User: The target is nitrite reductase [NAD(P)H] from Planctomycetota, possibly just one domain of it.

Target sequence: MKDDDELCICFHVSRRKVVQYIRVEKPSRVSQLSQCFGAGTGCGWCRPYLKQLMQQERPESLELPNAEAYASRRIEYRQQHP

Starting antibody Fv, numbered sequentially along the heavy (HC) and light (LC) chains: VH: QVQLQESGPGLVKPSETLSLTCTVSGFSISNAIWHWVRQAPGKGLEWLGVISYKRVTFYNTPFTSRLTISVDTSKNQFSLKLSSVTAADTAVYYCARQLGSALDHWGQGTLVTVSS VL: EIVLTQSPDFQSVTPKEKVTITCRASQSVDDLLHWYQQKPDQSPKLLIKHADELLSGIPSRFSGSGSGTDFTLTINSLEAEDAATYYCQQFIRIPQTFGQGTKLEIK

Advisor: All structures and binding changes here are computational predictions, not experimental observations.

User: What is the verdict on the first mutant, HC Y53→D with LC F91→N?

Advisor: Neutral in the prediction, so the starting design remains the current lead. HC D53 rests against target F37 as the tyrosine does, and LC N91 keeps the contact with target T41. LC Q96 loses its hydrogen bond to the backbone of that threonine, with no evident net cost.

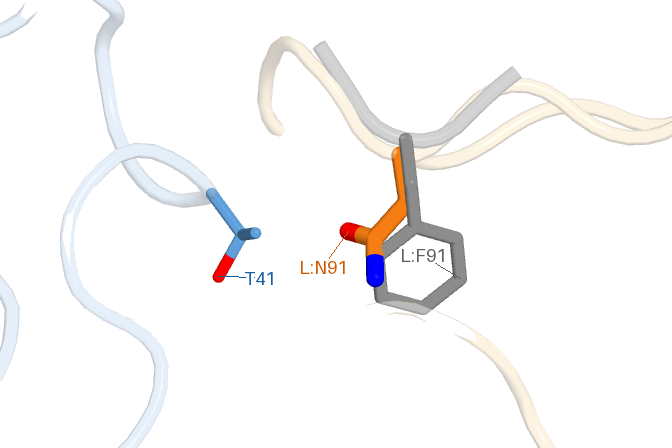
LC F91→N beside target T41, with the old side chain in gray, the new one in orange and the target in blue. Here and below, any dashes link polar atoms that lie close in one sampled model; the discussion ignores those that don't recur across predictions.

User: Does HC Y53→I with HC G100→L reduce binding?

Advisor: Yes, predicted binding falls sharply, and no reliable bound structure emerges. In the current lead, HC Y53 lies against target F37, while HC G100 grazes target S34, Q35 and G38. Leucine may not fit where glycine sits, though either substitution could be responsible.

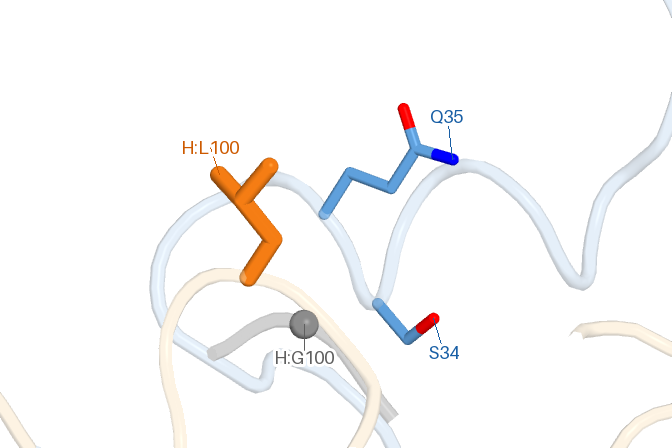
HC G100→L near target S34 and Q35.

User: Is binding gained or reduced with HC I33→F and LC R93→N?

Advisor: Greatly reduced, according to the model, which cannot place this mutant with confidence. HC I33, in CDR-H1, normally presses against target F11, whereas LC R93 only brushes target G42, C43, G44, Y77 and H81. Crowding by the new ring is one plausible cause.

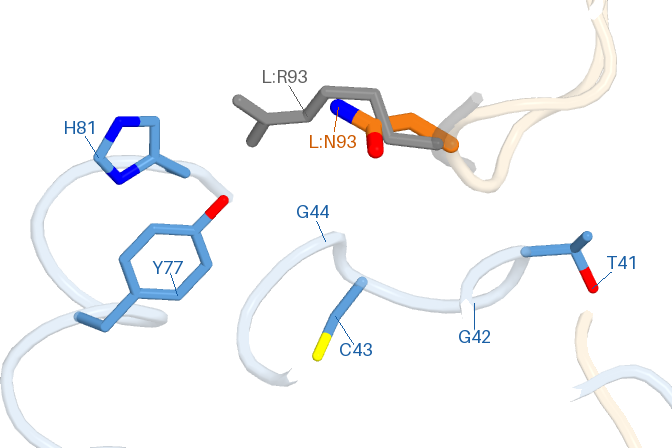
LC R93→N with target G42, C43, G44, Y77 and H81.

User: True or false: compared with the current lead, HC I33→F with LC R93→S changes binding very little.

Advisor: False; predicted binding deteriorates badly, again without a dependable structure. The repeat suggests that phenylalanine is too bulky beside target F11. However, both mutants also remove LC R93, so the two effects cannot be separated.

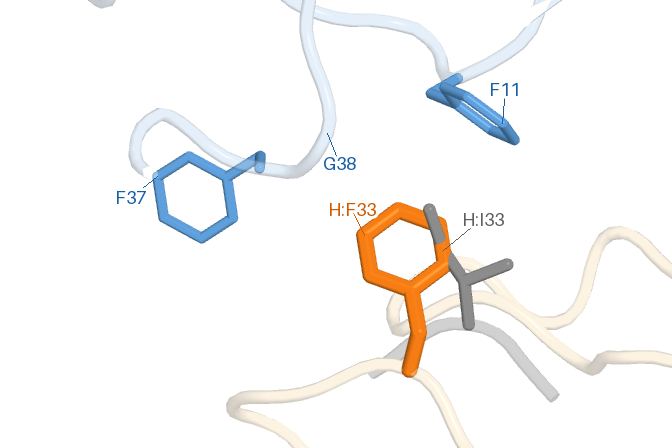
HC I33→F beside target F11, F37 and G38.

User: Does the antibody bind better with HC V56→Y and LC L32→V?

Advisor: No, it is predicted to bind worse. HC Y56 still leans on target H12, but LC V32 only skims target S31 and R47, where leucine makes firm contact with the serine. The shorter side chain may leave that spot underfilled.

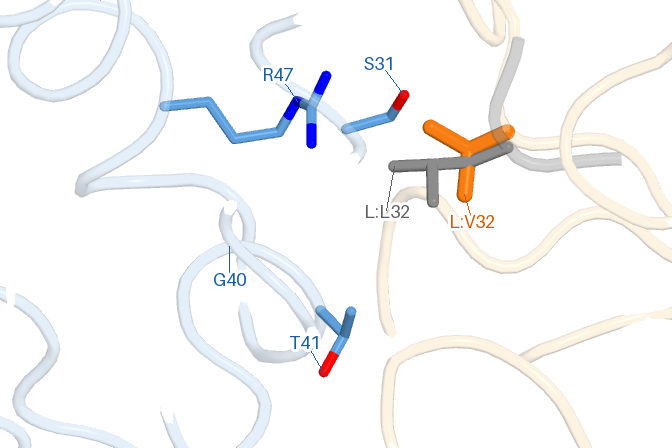
LC L32→V among target S31, G40, T41 and R47.

User: If HC S52→Y and LC D31→G went in, would the complex be more or less stable?

Advisor: Far less stable in the prediction, with no trustworthy binding arrangement. Glycine cannot supply the salt bridge to target R29 or the hydrogen bond to target S31 that the aspartate provides. Tyrosine may also be too large for the place HC S52 occupies against target F11.

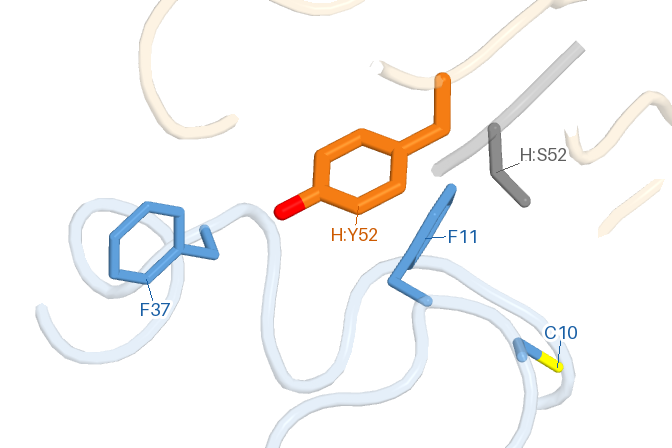
HC S52→Y next to target C10, F11 and F37.

User: What is the verdict on HC Y53→F with LC I94→V?

Advisor: Neutral as modelled, and the current lead stays. HC F53 still meets target F37, suggesting that the tyrosine hydroxyl is dispensable. LC V94 keeps both the packing against target G42 and the hydrogen bond to it, which joins two backbones and so needs no particular side chain.

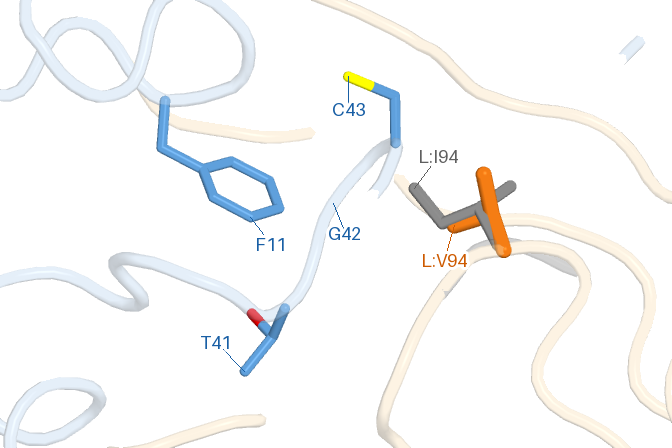
LC I94→V beside target F11, T41, G42 and C43.

User: Does HC V56→T with LC I94→F reduce binding?

Advisor: No, it increases predicted binding, and this mutant becomes the current lead. Threonine is about the size of valine but carries a hydroxyl, and it turns simple packing against target H12 into a hydrogen bond. LC F94, in CDR-L3, retains both interactions with target G42 and also reaches target F11. Either change, or both, could account for the gain.

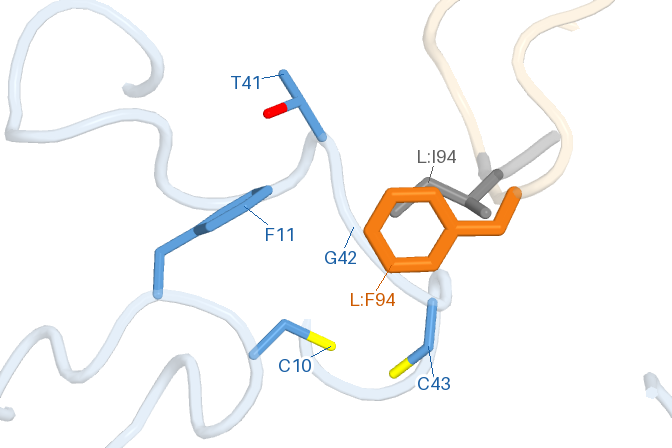
LC I94→F with target C10, F11, G42 and C43.

User: From there, is binding gained or reduced with HC T56→Y and LC F94→Y?

Advisor: Much reduced, the model predicts. HC Y56 gives up the hydrogen bond to target H12 and lies against target C10 instead. LC Y94 preserves the contacts with target F11 and G42. That points toward the HC substitution, although a poorly accommodated hydroxyl at LC 94 is also possible.

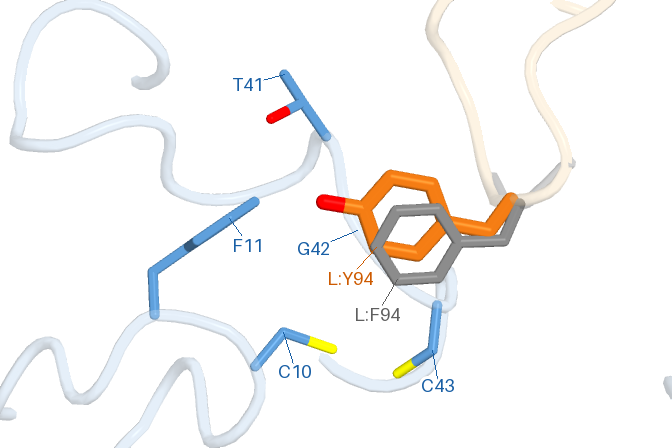
LC F94→Y near target C10, F11, G42 and C43.

User: True or false: HC S101→E with LC F91→N changes binding very little.

Advisor: False; computed binding deteriorates steeply. HC S101 only grazes target S34 and T41 in the current lead, while glutamate packs against target Q35 and hydrogen-bonds to it. LC N91 still touches target T41, but LC Q96 loses its bond to that residue's backbone. The same loss occurs in the neutral first mutant, so the contacts do not readily explain this drop.

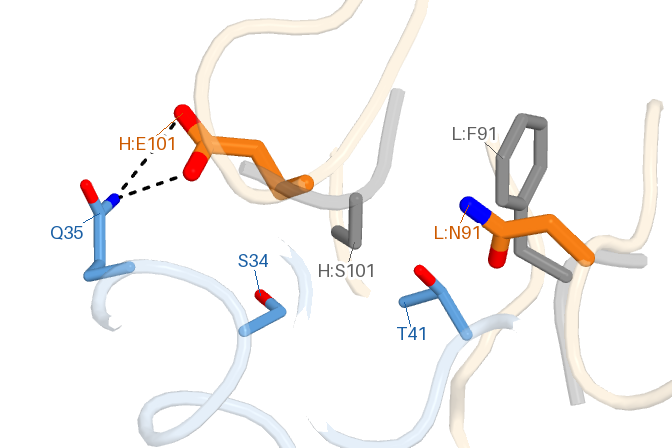
HC S101→E and LC F91→N with target S34, Q35 and T41.

User: Does the antibody bind better with HC T56→H and LC F94→L?

Advisor: No, much worse by prediction, and its placement on the target becomes uncertain. The mutant replaces both the threonine that bonds to target H12 and the ring that meets target F11 and G42. Histidine can form hydrogen bonds too, but it may be too large for this site.

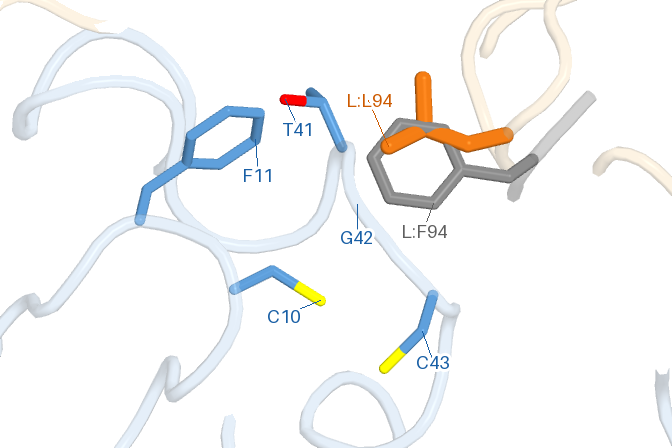
LC F94→L beside target C10, F11, G42 and C43.

User: With HC T56→L and LC E53→Q, would the complex be more or less stable?

Advisor: Less stable, as modelled. HC L56 touches target H12 without hydrogen-bonding to it. LC E53 forms a salt bridge with target R29 in the current lead, whereas uncharged glutamine merely brushes target R29 and Q32. HC S101 picks up a hydrogen bond to target S34, apparently too little to offset those losses.

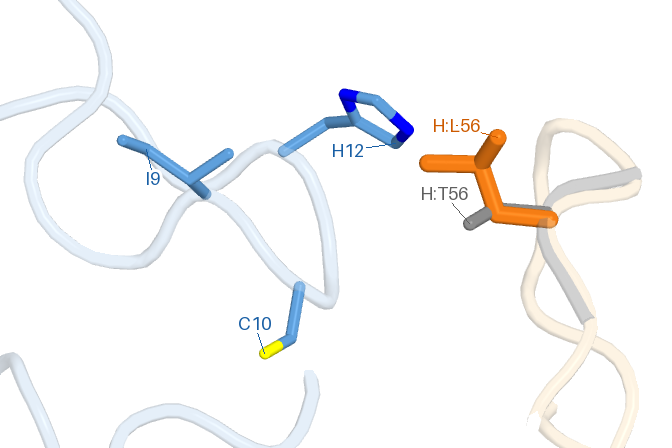
HC T56→L near target I9, C10 and H12.

User: What is the verdict on HC I33→L with LC D31→G?

Advisor: Strongly detrimental in the prediction. HC L33 stays against target F11, and HC F58 joins it there. But LC G31 makes no lasting contact, forfeiting the salt bridge to target R29 and the hydrogen bond to target S31, and LC F91 comes off target T41. Removing the aspartate looks like the more costly change.

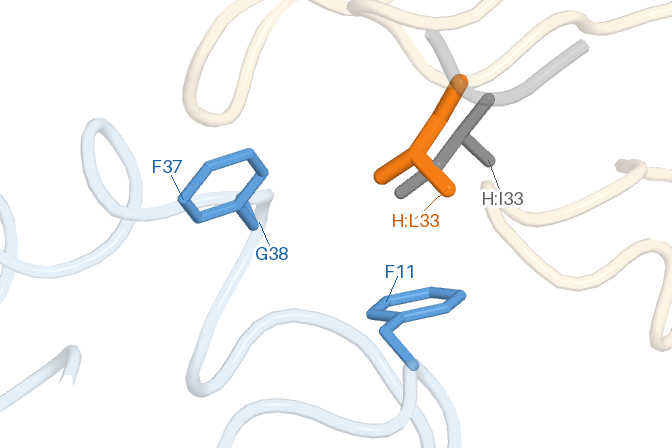
HC I33→L beside target F11, F37 and G38.

User: Does HC I33→L with LC H50→Q reduce binding?

Advisor: No, predicted binding increases, and both substitutions enter the current lead. Histidine only packs against target S31 in the preceding lead; glutamine keeps that contact and adds a hydrogen bond to the serine, plus a backbone hydrogen bond with target R29. Its flexible amide seems to suit this polar patch. HC L33 and HC F58 again meet target F11. Leucine is evidently acceptable, which further implicates LC D31→G in the previous mutant.

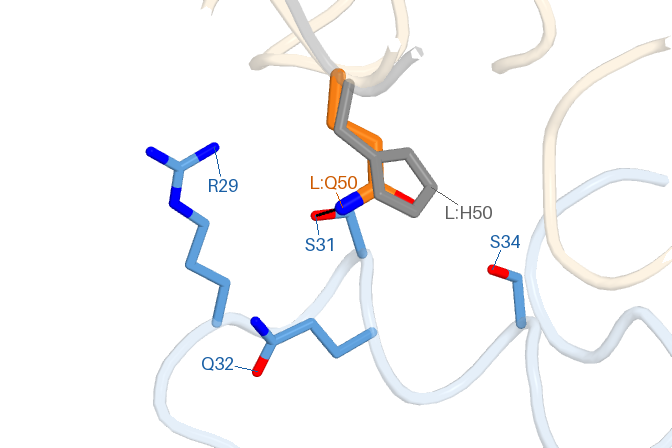
LC H50→Q among target R29, S31, Q32 and S34.

User: Is binding gained or reduced with HC L33→F and LC F94→Y?

Advisor: Heavily reduced, by the model's estimate, with no credible complex. In the current lead, both original residues contact target F11, and LC F94 also covers target G42 and C43. Enlarging two side chains around the same target ring may overfill the space.

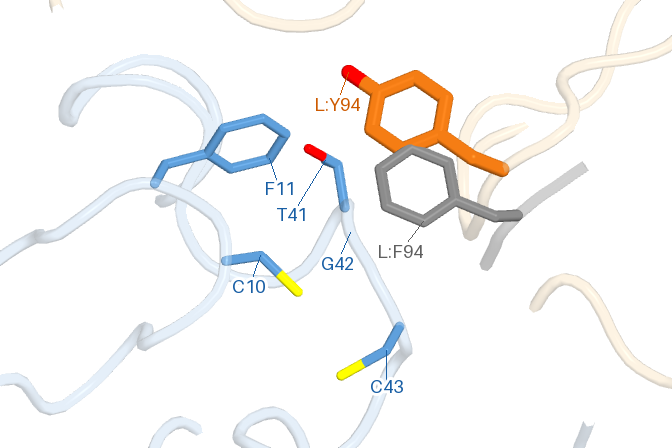
LC F94→Y with target F11, T41, G42 and C43.

User: True or false: LC R93→V with LC F94→D changes binding very little.

Advisor: False; binding is expected to deteriorate severely, and the bound geometry is unresolved. LC R93 rests on target C43 in the current lead, next to the ring of LC F94. Aspartate would put a charge against the largely nonpolar surface of target F11, G42 and C43, which is probably unfavorable.

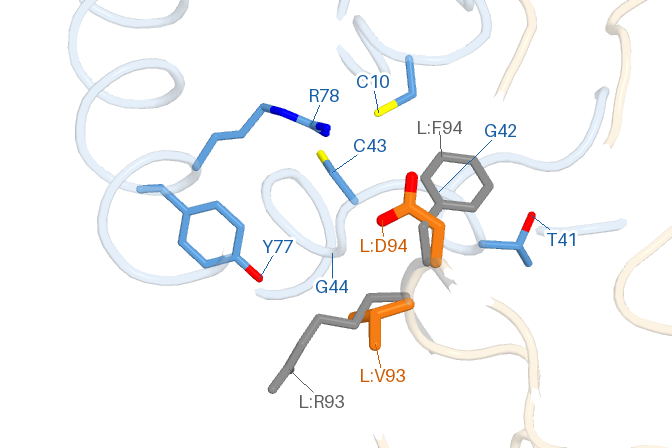
LC F94→D and LC R93→V near target C10, G42, C43, Y77 and R78.

User: Does the antibody bind better with HC G100→N and LC R93→M?

Advisor: No, it is predicted to bind far worse. HC N100 settles against target Q35, which glycine only skims, while LC M93 loosens the contact with target C43 to a glancing one. These modest shifts do not fully explain the loss. CDR-H3 may need glycine's backbone freedom, or the arginine's charge may matter.

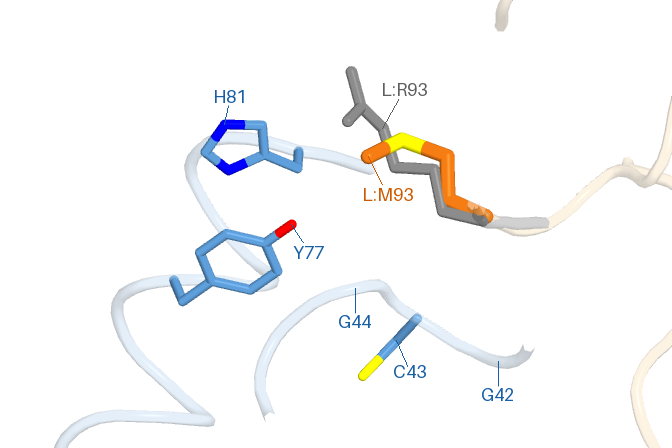
LC R93→M beside target G42, C43, G44, Y77 and H81.

User: If HC N31→L and HC F58→E went in, would the complex be more or less stable?

Advisor: More stable in the prediction, making this the current lead. HC E58 trades packing against target C10 and F11 for a salt bridge with target R78. Meanwhile LC F94 gains contact with target C10, and LC L32 with target T41. HC 31 has no persistent contact before or after, so the new charge pair is the likelier cause, although it is not tested alone.

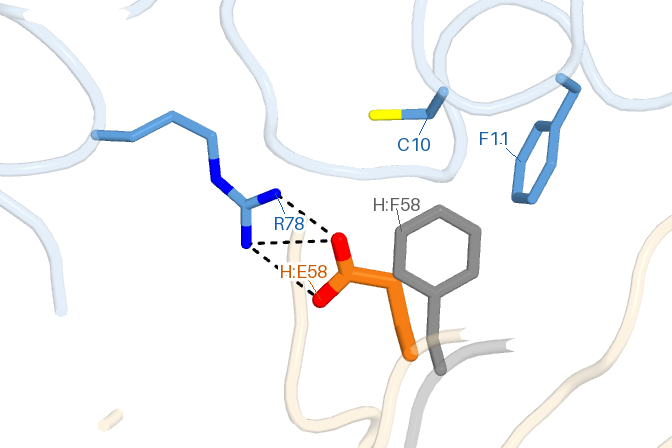
HC F58→E with target C10, F11 and R78.

User: Which design is best overall?

Advisor: That last lead, which is predicted to bind far better than the start, with a confidently modelled interface. It carries HC N31→L, I33→L, V56→T and F58→E, plus LC H50→Q and I94→F.

Final design: VH: QVQLQESGPGLVKPSETLSLTCTVSGFSISLALWHWVRQAPGKGLEWLGVISYKRTTEYNTPFTSRLTISVDTSKNQFSLKLSSVTAADTAVYYCARQLGSALDHWGQGTLVTVSS VL: EIVLTQSPDFQSVTPKEKVTITCRASQSVDDLLHWYQQKPDQSPKLLIKQADELLSGIPSRFSGSGSGTDFTLTINSLEAEDAATYYCQQFIRFPQTFGQGTKLEIK

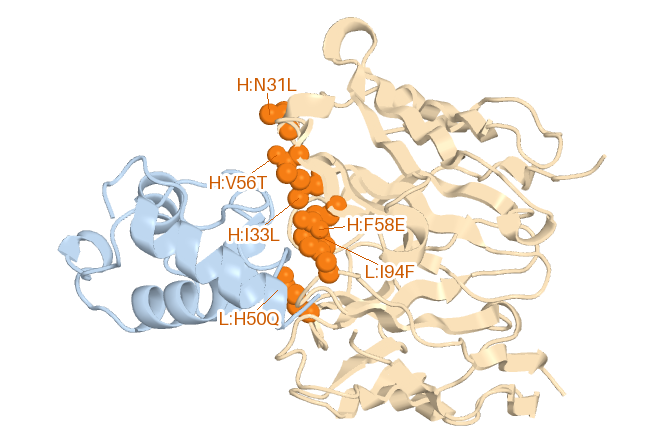
The whole final complex, with the target in pale blue, the binder in pale orange and the side chains that differ from the start as orange spheres.

User: What does this target want from a binder?

Advisor: The predictions favor closely fitted hydrophobic residues around target F11: leucine or isoleucine at HC 33, and phenylalanine at LC 94, which also covers target C10, G42 and C43 while its backbone bonds to the glycine. LC L32 and LC F91 add packing against target T41.

They also favor acids opposite the target's basic residues: LC D31 and D52 facing target R29, LC D30 facing target R47 and K51, and HC E58 facing target R78. Uncharged polar residues supply hydrogen bonds, with HC T56 at target H12, LC Q50 at target S31, and HC Q98 and LC Q96 at target T41. HC 53 appears more permissive, accepting aspartate or phenylalanine.

Because the substitutions come in pairs, individual warnings are inferences. Still, the predictions argue against aromatic bulk at HC 33 or HC 52, large residues at HC 56, glutamate at HC 101, shortening LC L32, and exchanging LC F94 for tyrosine, leucine or aspartate. Every mutant that replaces HC G100, LC D31 or LC R93 is predicted to bind far worse, so those are best kept.